Biochemist: The target is bacterial large ribosomal subunit protein uL13: MNRTLHTVDATLLTPGRLASRIAGLLMGKHKPDYLPYTDCGDQVKVINTSAMKLNPKKLAVTEIKYHTLHPGGLKRRLAKTYTTQQLLRHAVNNMLPKNKLRDRMLKRLTIE

The binder is a nanobody, numbered sequentially along its chain, and starts as: QVQLVESGGGLVQPRGSLRLSCAASGFIEEFDFVSWYRQAPGKEREMVSTIITFTDSTNYSDSVKGRFTISRDNAKNTVYLHMNSLKPEDTAVYYCNALDDDLNPWGQGTQVTVSS

Predicted complex (target, then binder):
């Protein structure tokens, strides 16, 4: 299985649009041998995240759920408190299939 | 709604060449992936080639590597499949497909027949 590295430019893209493109590459939807539940996707490096198109008003009211290791561990944190890289990684996580391969796909994502 | 229309299919001798065109009614670069698929009689549809619109990277199935080339012309909203060194095994209906997170339009197909 050969994995190719794709460099994706974040300039003037919203986190959602960018995450859609990244998720497609991580799943391998561009590859002729793509099969669901086969880890056939590629590596992705994202550049120019400082130029990503963000909506400050939306970030101020959007909540991101996360789990702690403690009992009662579901927490919520406003999107505005996250770095650009964290926001993008969260968006990609939400667009990947919820299966055993998701963590492996996310490990192939590098955000500069 | 984006419509895709394939053209350029036909009958060709072995080792011949054809160029398929996929014309889009909208902007082709708004999709993430534009692909050529083919379906031979009695077989499942298979992806032949893909172009990634936001990186210009291309992928090919092993059966066509070195013989087929995908390219695009954004000004004409058209994606091409240049097919060289054609074999009888390449006989199929060829389909253009575009994909983003929302839409997945398909063309109607164009027949390619390579005489045996």

How does it sit?

Structural biologist: In CDR1, the binder's D32 forms a salt bridge with target R21, while F33 lies against target G24, L25, K29 and H30. In CDR2, T50 meets target H30, I52 meets L25 and H30, and F54 rests on V8, R21 and L25. Framework residues M47 and S61 reach the target loop around P32, and D101 in CDR3 touches target S20. All structures and outcomes here are computed, not measured.

Biochemist: Does binding rise with F to R at binder position 54?

Structural biologist: No, it is predicted to fall sharply. The CDR2 phenylalanine bridges target V8 on a strand and R21 and L25 on a helix. With arginine, no reliable pose emerges. A positive charge probably suits neither the hydrophobic side chains nor the neighboring R21.

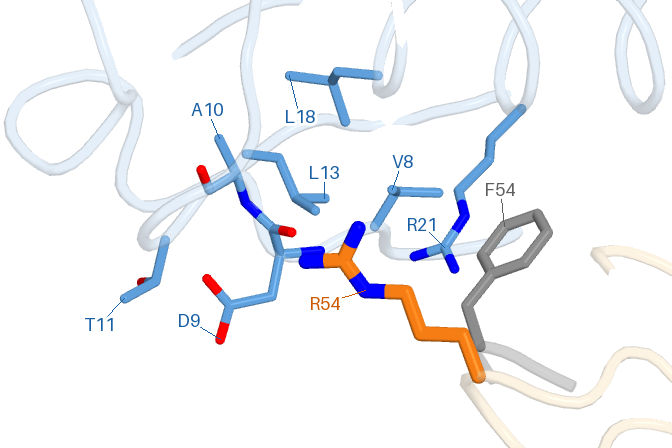
F to R at position 54, overlaid on the earlier pose near target V8, L18 and R21, with the old side chain gray, the new one orange and target residues blue. Here and below, any dashes link polar atoms that lie close in one sampled model; only those that persist from model to model count as bonds in the text.

Biochemist: With F to L at position 54, would the binder hold more firmly?

Structural biologist: No, far less firmly in the prediction, and its placement becomes uncertain. Leucine is also hydrophobic, so that property alone seems insufficient. Spanning target V8, R21 and L25 may take a broad, flat ring.

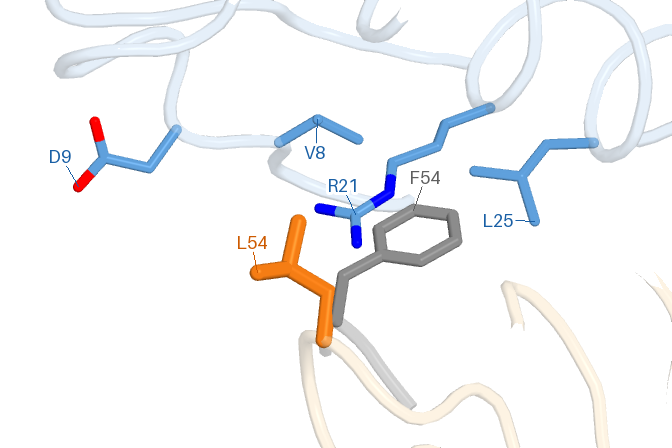
F to L at position 54, overlaid on the earlier pose beside target V8, R21 and L25.

Biochemist: Is T to F at position 50 an improvement on the baseline?

Structural biologist: No, it is a large predicted step backward. This CDR2 threonine sits against H30 in the target loop, and the mutant finds no convincing binding mode. There may be too little room for a ring.

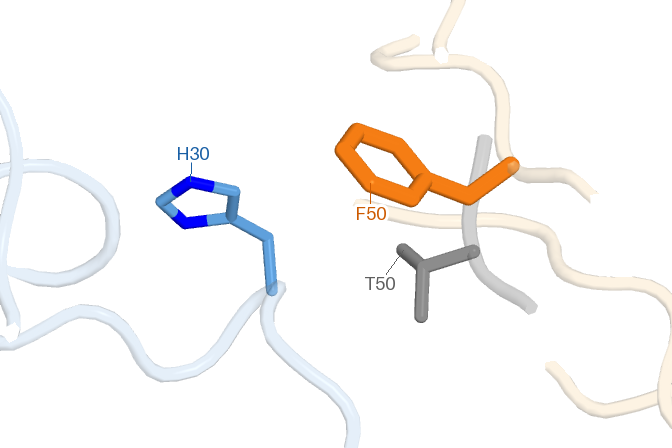
T to F at position 50, with target H30.

Biochemist: Would T to N at position 50 be worth keeping?

Structural biologist: No, predicted binding declines steeply, again without a dependable pose. Asparagine is polar and only modestly larger, so I suspect that threonine's compact, branched shape matters against target H30.

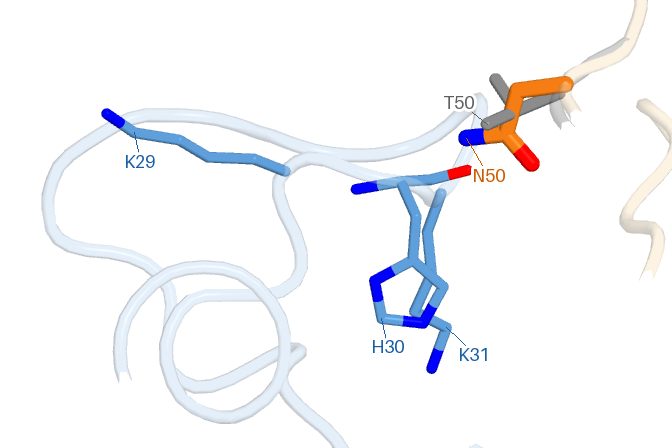
T to N at position 50, overlaid on the earlier pose by target K29, H30 and K31.

Biochemist: Does binding go up with I to V at position 52?

Structural biologist: Yes, predicted binding rises greatly, and this mutant becomes the baseline. Valine touches target L25 and H30 just as isoleucine does, so its contacts don't explain the gain. Perhaps being one carbon smaller lets CDR2 settle more comfortably while keeping a hydrophobic surface there.

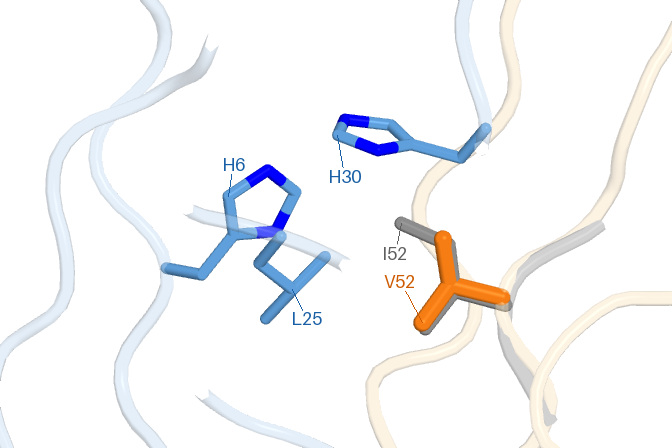
I to V at position 52, with target H6, L25 and H30.

Biochemist: With V52 carried forward, would L to D at position 99 give a firmer hold?

Structural biologist: No, the predicted hold is weaker. This CDR3 leucine has no consistent target contact in the baseline. Aspartate only grazes target K29, and binder M47 loses the contact it has with target H30. Burying a charge is costly, and without a proper salt bridge there may be little to repay it.

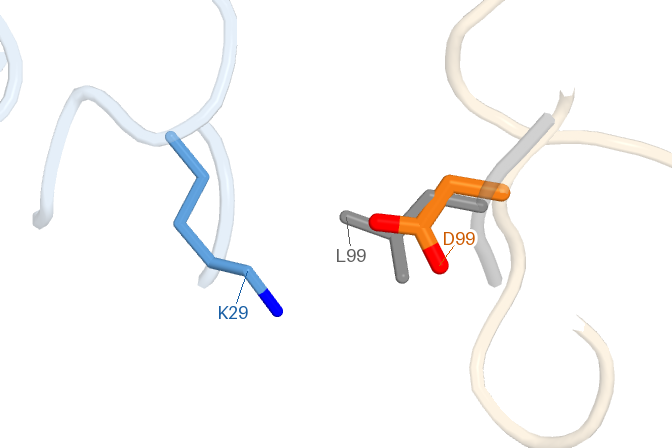
L to D at position 99, with target K29.

Biochemist: Does T to I at position 55 improve on the baseline?

Structural biologist: No, it is predicted to be much worse. The CDR2 threonine just brushes the target strand at H6, T7 and V8, yet isoleucine leaves the complex without a trustworthy pose. Such light contacts don't account for that, though extra bulk or the missing hydroxyl could disturb the loop carrying binder F54.

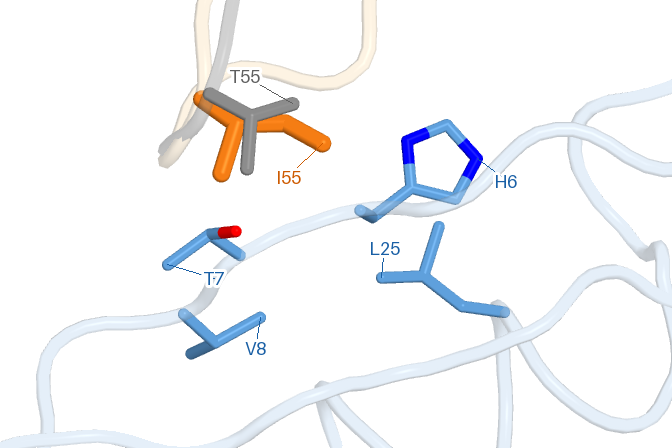
T to I at position 55, with target H6, T7, V8 and L25.

Biochemist: Is S to E at position 57 worth adopting?

Structural biologist: No, computed binding drops heavily. Serine, also in CDR2, lightly touches target H6, whereas the glutamate mutant cannot be placed with confidence. A long, charged side chain may be hard to accommodate beside that strand.

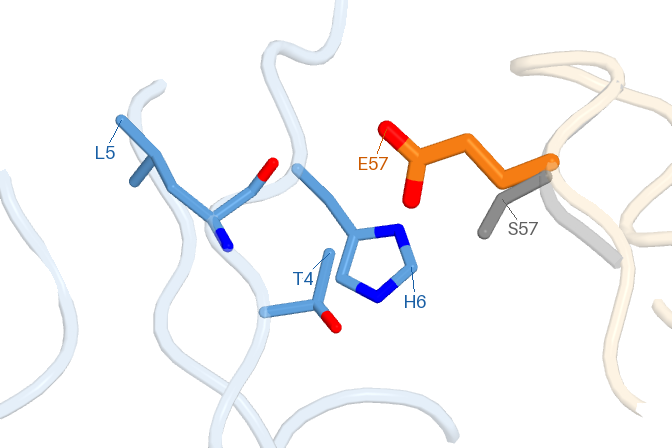
S to E at position 57, with target T4, L5 and H6.

Biochemist: Does F to S at position 33 raise binding?

Structural biologist: No, predicted binding falls a long way, and no clear pose remains. The CDR1 ring covers target G24, L25, K29 and H30, where the helix gives way to a loop. Glycine has no side chain, which likely leaves a hollow that a ring can fill and a small, polar serine cannot.

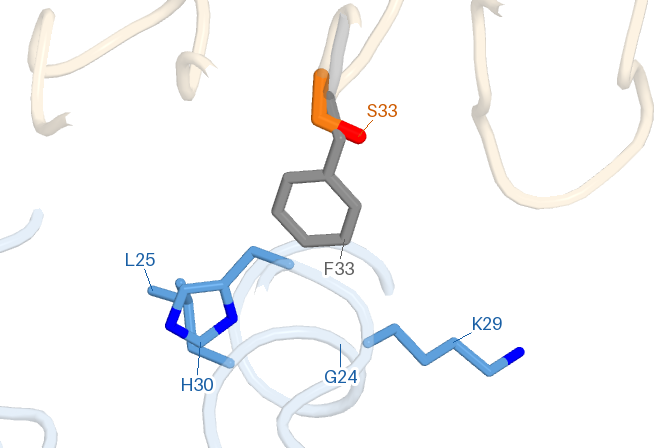
F to S at position 33, overlaid on the earlier pose against target G24, L25, K29 and H30.

Biochemist: Would T to H at position 50 tighten the grip?

Structural biologist: No, the modelled grip is far looser, with no settled pose. In the current baseline, threonine both touches target H30 and hydrogen bonds to its backbone. Histidine can form hydrogen bonds too, but like phenylalanine and asparagine it is larger and differently shaped. The site appears to need a small side chain with a well-placed hydroxyl.

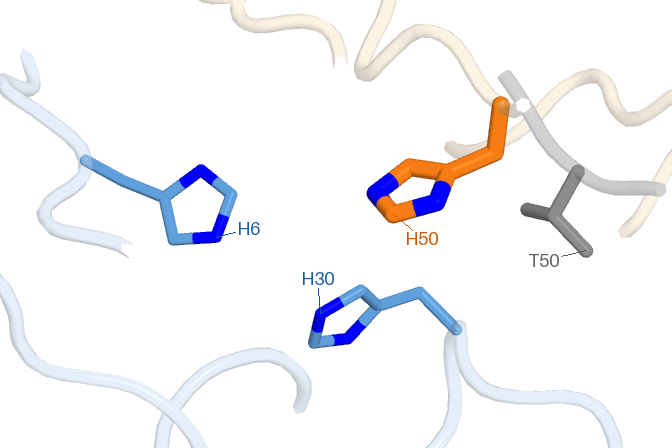
T to H at position 50, with target H6 and H30.

Biochemist: Is T to D at position 55 a step forward?

Structural biologist: No, it is a predicted step backward. Aspartate turns threonine's light touch on the strand into a hydrogen bond with target H6. Binder D32 also gains a hydrogen bond to target S20 and packing against R21, while binder M47 loses target H30. Added hydrogen bonds evidently need not mean a better interface. Since isoleucine also loses here, threonine's blend of small size and neutral polarity may be what fits.

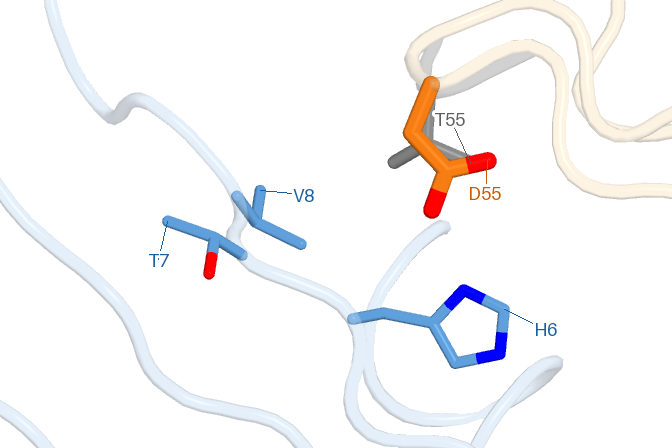
T to D at position 55, with target H6, T7 and V8.

Biochemist: Would S to V at position 57 be worth having?

Structural biologist: Not especially; predicted binding barely changes, so serine stays. Valine lies more fully against target H6, binder T55 gains a hydrogen bond to that histidine, and the backbone of binder E29 gains one to target R21. None of it yields a clear benefit. Given the glutamate result, this position seems to tolerate small, uncharged residues.

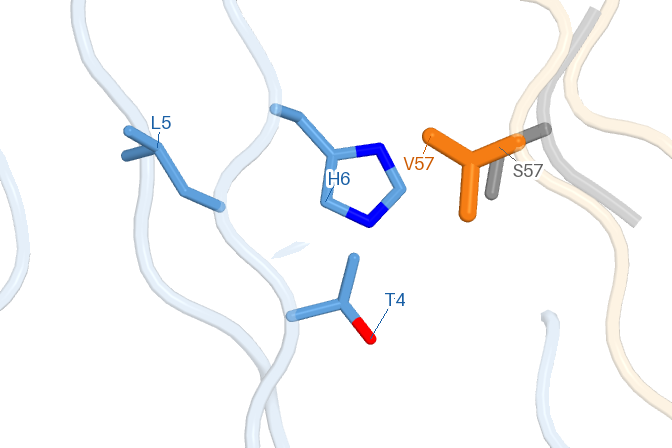
S to V at position 57, with target T4, L5 and H6.

Biochemist: Does binding increase with D to R at position 32?

Structural biologist: No, the prediction is a severe fall. In the baseline, this CDR1 aspartate forms salt bridges with R17 and R21 on the target helix. The arginine mutant has no credible pose, plausibly because it pushes a long, positive side chain toward those same positive charges.

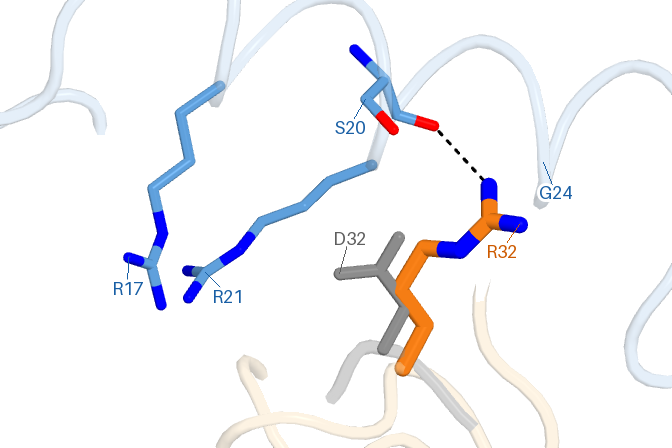
D to R at position 32, with target R17, S20, R21 and G24.

Biochemist: Would D to N at position 32 make the binder hold more firmly?

Structural biologist: Yes, more firmly by prediction, and this is the new baseline. The salt bridges go, but asparagine hydrogen bonds to target R17 and S20, including the S20 backbone, and rests against R21. Its amide keeps aspartate's size while donating as well as accepting hydrogen bonds. That versatility seems to suit this helix better than a negative charge does.

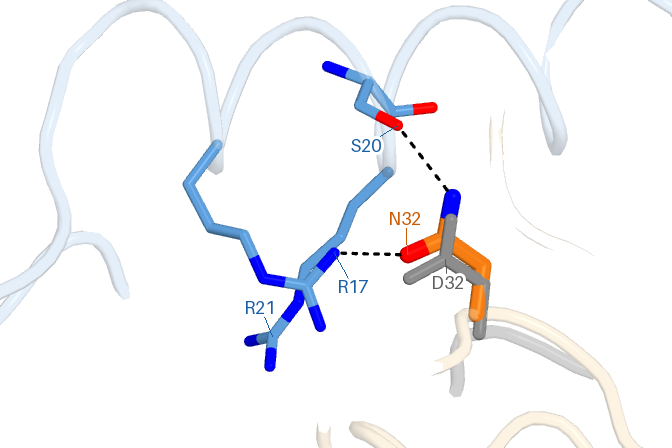
D to N at position 32, with target R17, S20 and R21.

Biochemist: With V52 and N32 in place, is E to D at position 30 an improvement?

Structural biologist: No, the two are predicted to be roughly equal, and glutamate stays. Either CDR1 residue hydrogen bonds to target R17 through its own backbone, which is presumably why shortening the side chain matters so little.

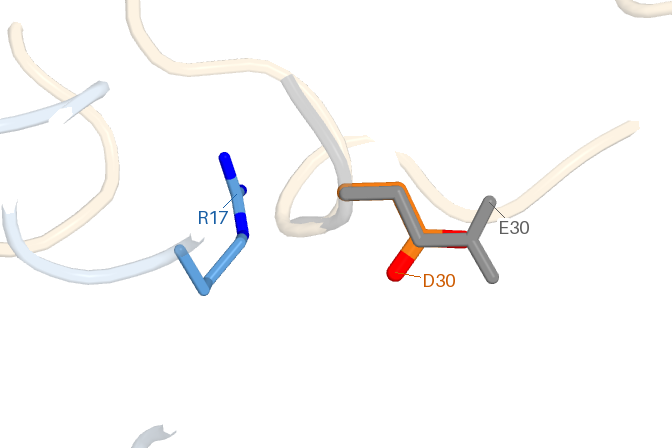
E to D at position 30, with target R17.

Biochemist: Is F to L at position 33 a mutation to keep?

Structural biologist: No, predicted binding declines drastically. Leucine retains target H30 but gives up G24, L25 and K29. Binder N32 also loses its bond to the backbone of target S20, although binder D101 gains a hydrogen bond to that serine. Together with the serine mutant at 33, this suggests that the site needs the full ring, which may also help position N32.

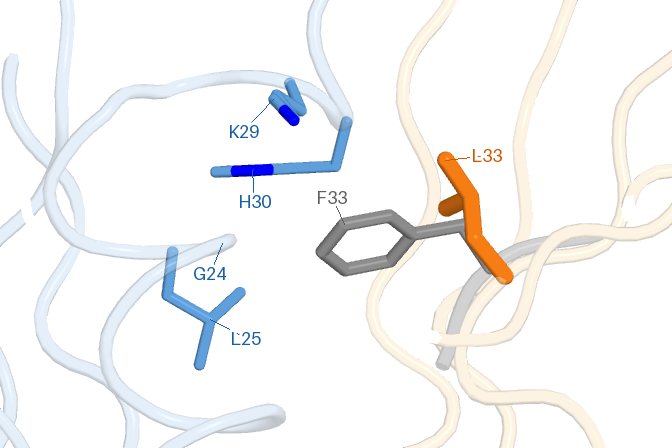
F to L at position 33, with target G24, L25, K29 and H30.

Biochemist: Does N to T at position 32 strengthen binding?

Structural biologist: No, it is predicted to weaken greatly. Threonine still touches target R21 but loses the hydrogen bonds to R17 and S20. A new salt bridge from binder D100 to target R17 does not make up the difference. Threonine's hydroxyl probably lacks the reach and geometry of the amide.

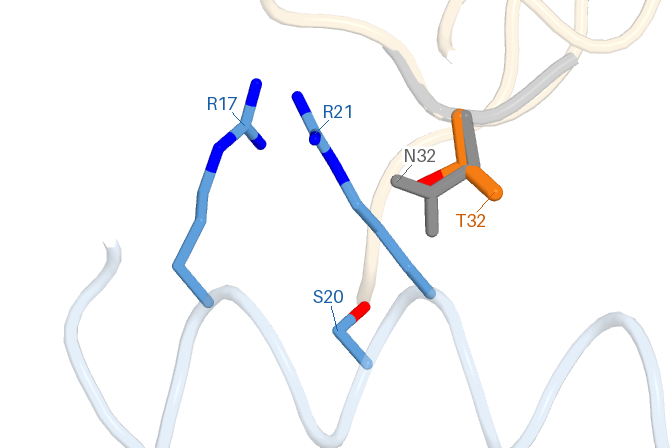
N to T at position 32, with target R17, S20 and R21.

Biochemist: Which design comes out best overall?

Structural biologist: The one combining I to V at position 52 with D to N at position 32. It has a confidently modelled interface and far better predicted binding than the start. Its sequence is: QVQLVESGGGLVQPRGSLRLSCAASGFIEEFNFVSWYRQAPGKEREMVSTIVTFTDSTNYSDSVKGRFTISRDNAKNTVYLHMNSLKPEDTAVYYCNALDDDLNPWGQGTQVTVSS

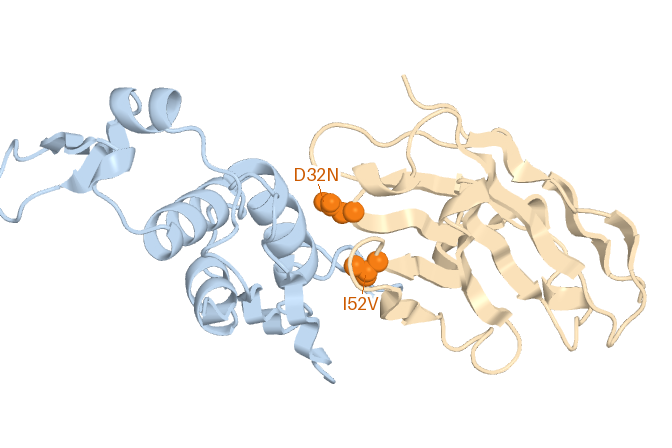
The whole final complex, target pale blue and binder pale orange, with the side chains changed from the start as orange spheres.

Biochemist: So what does this target want from a binder?

Structural biologist: The predictions favor aromatic rings at binder positions 33 and 54, one over target G24, L25, K29 and H30, the other over V8, R21 and L25. They favor a compact valine at 52 against target L25 and H30, threonine at 50 bonding to the H30 backbone, and asparagine at 32 engaging R17 and S20. Around that core, the backbones of binder E29 and E30 bond to target R17, binder M47, N59 and S61 meet target P32, and binder L99 now rests on target K29.

Threonine is preferred at 55, while 57 accepts serine or valine and 30 accepts either acid. The predictions argue against replacing either ring with leucine, enlarging position 50, putting arginine at 32 or 54, or adding acids at 55, 57 or 99. Although the site is rich in basic residues, close fit and well-placed hydrogen bonds appear to count for more than opposite charge.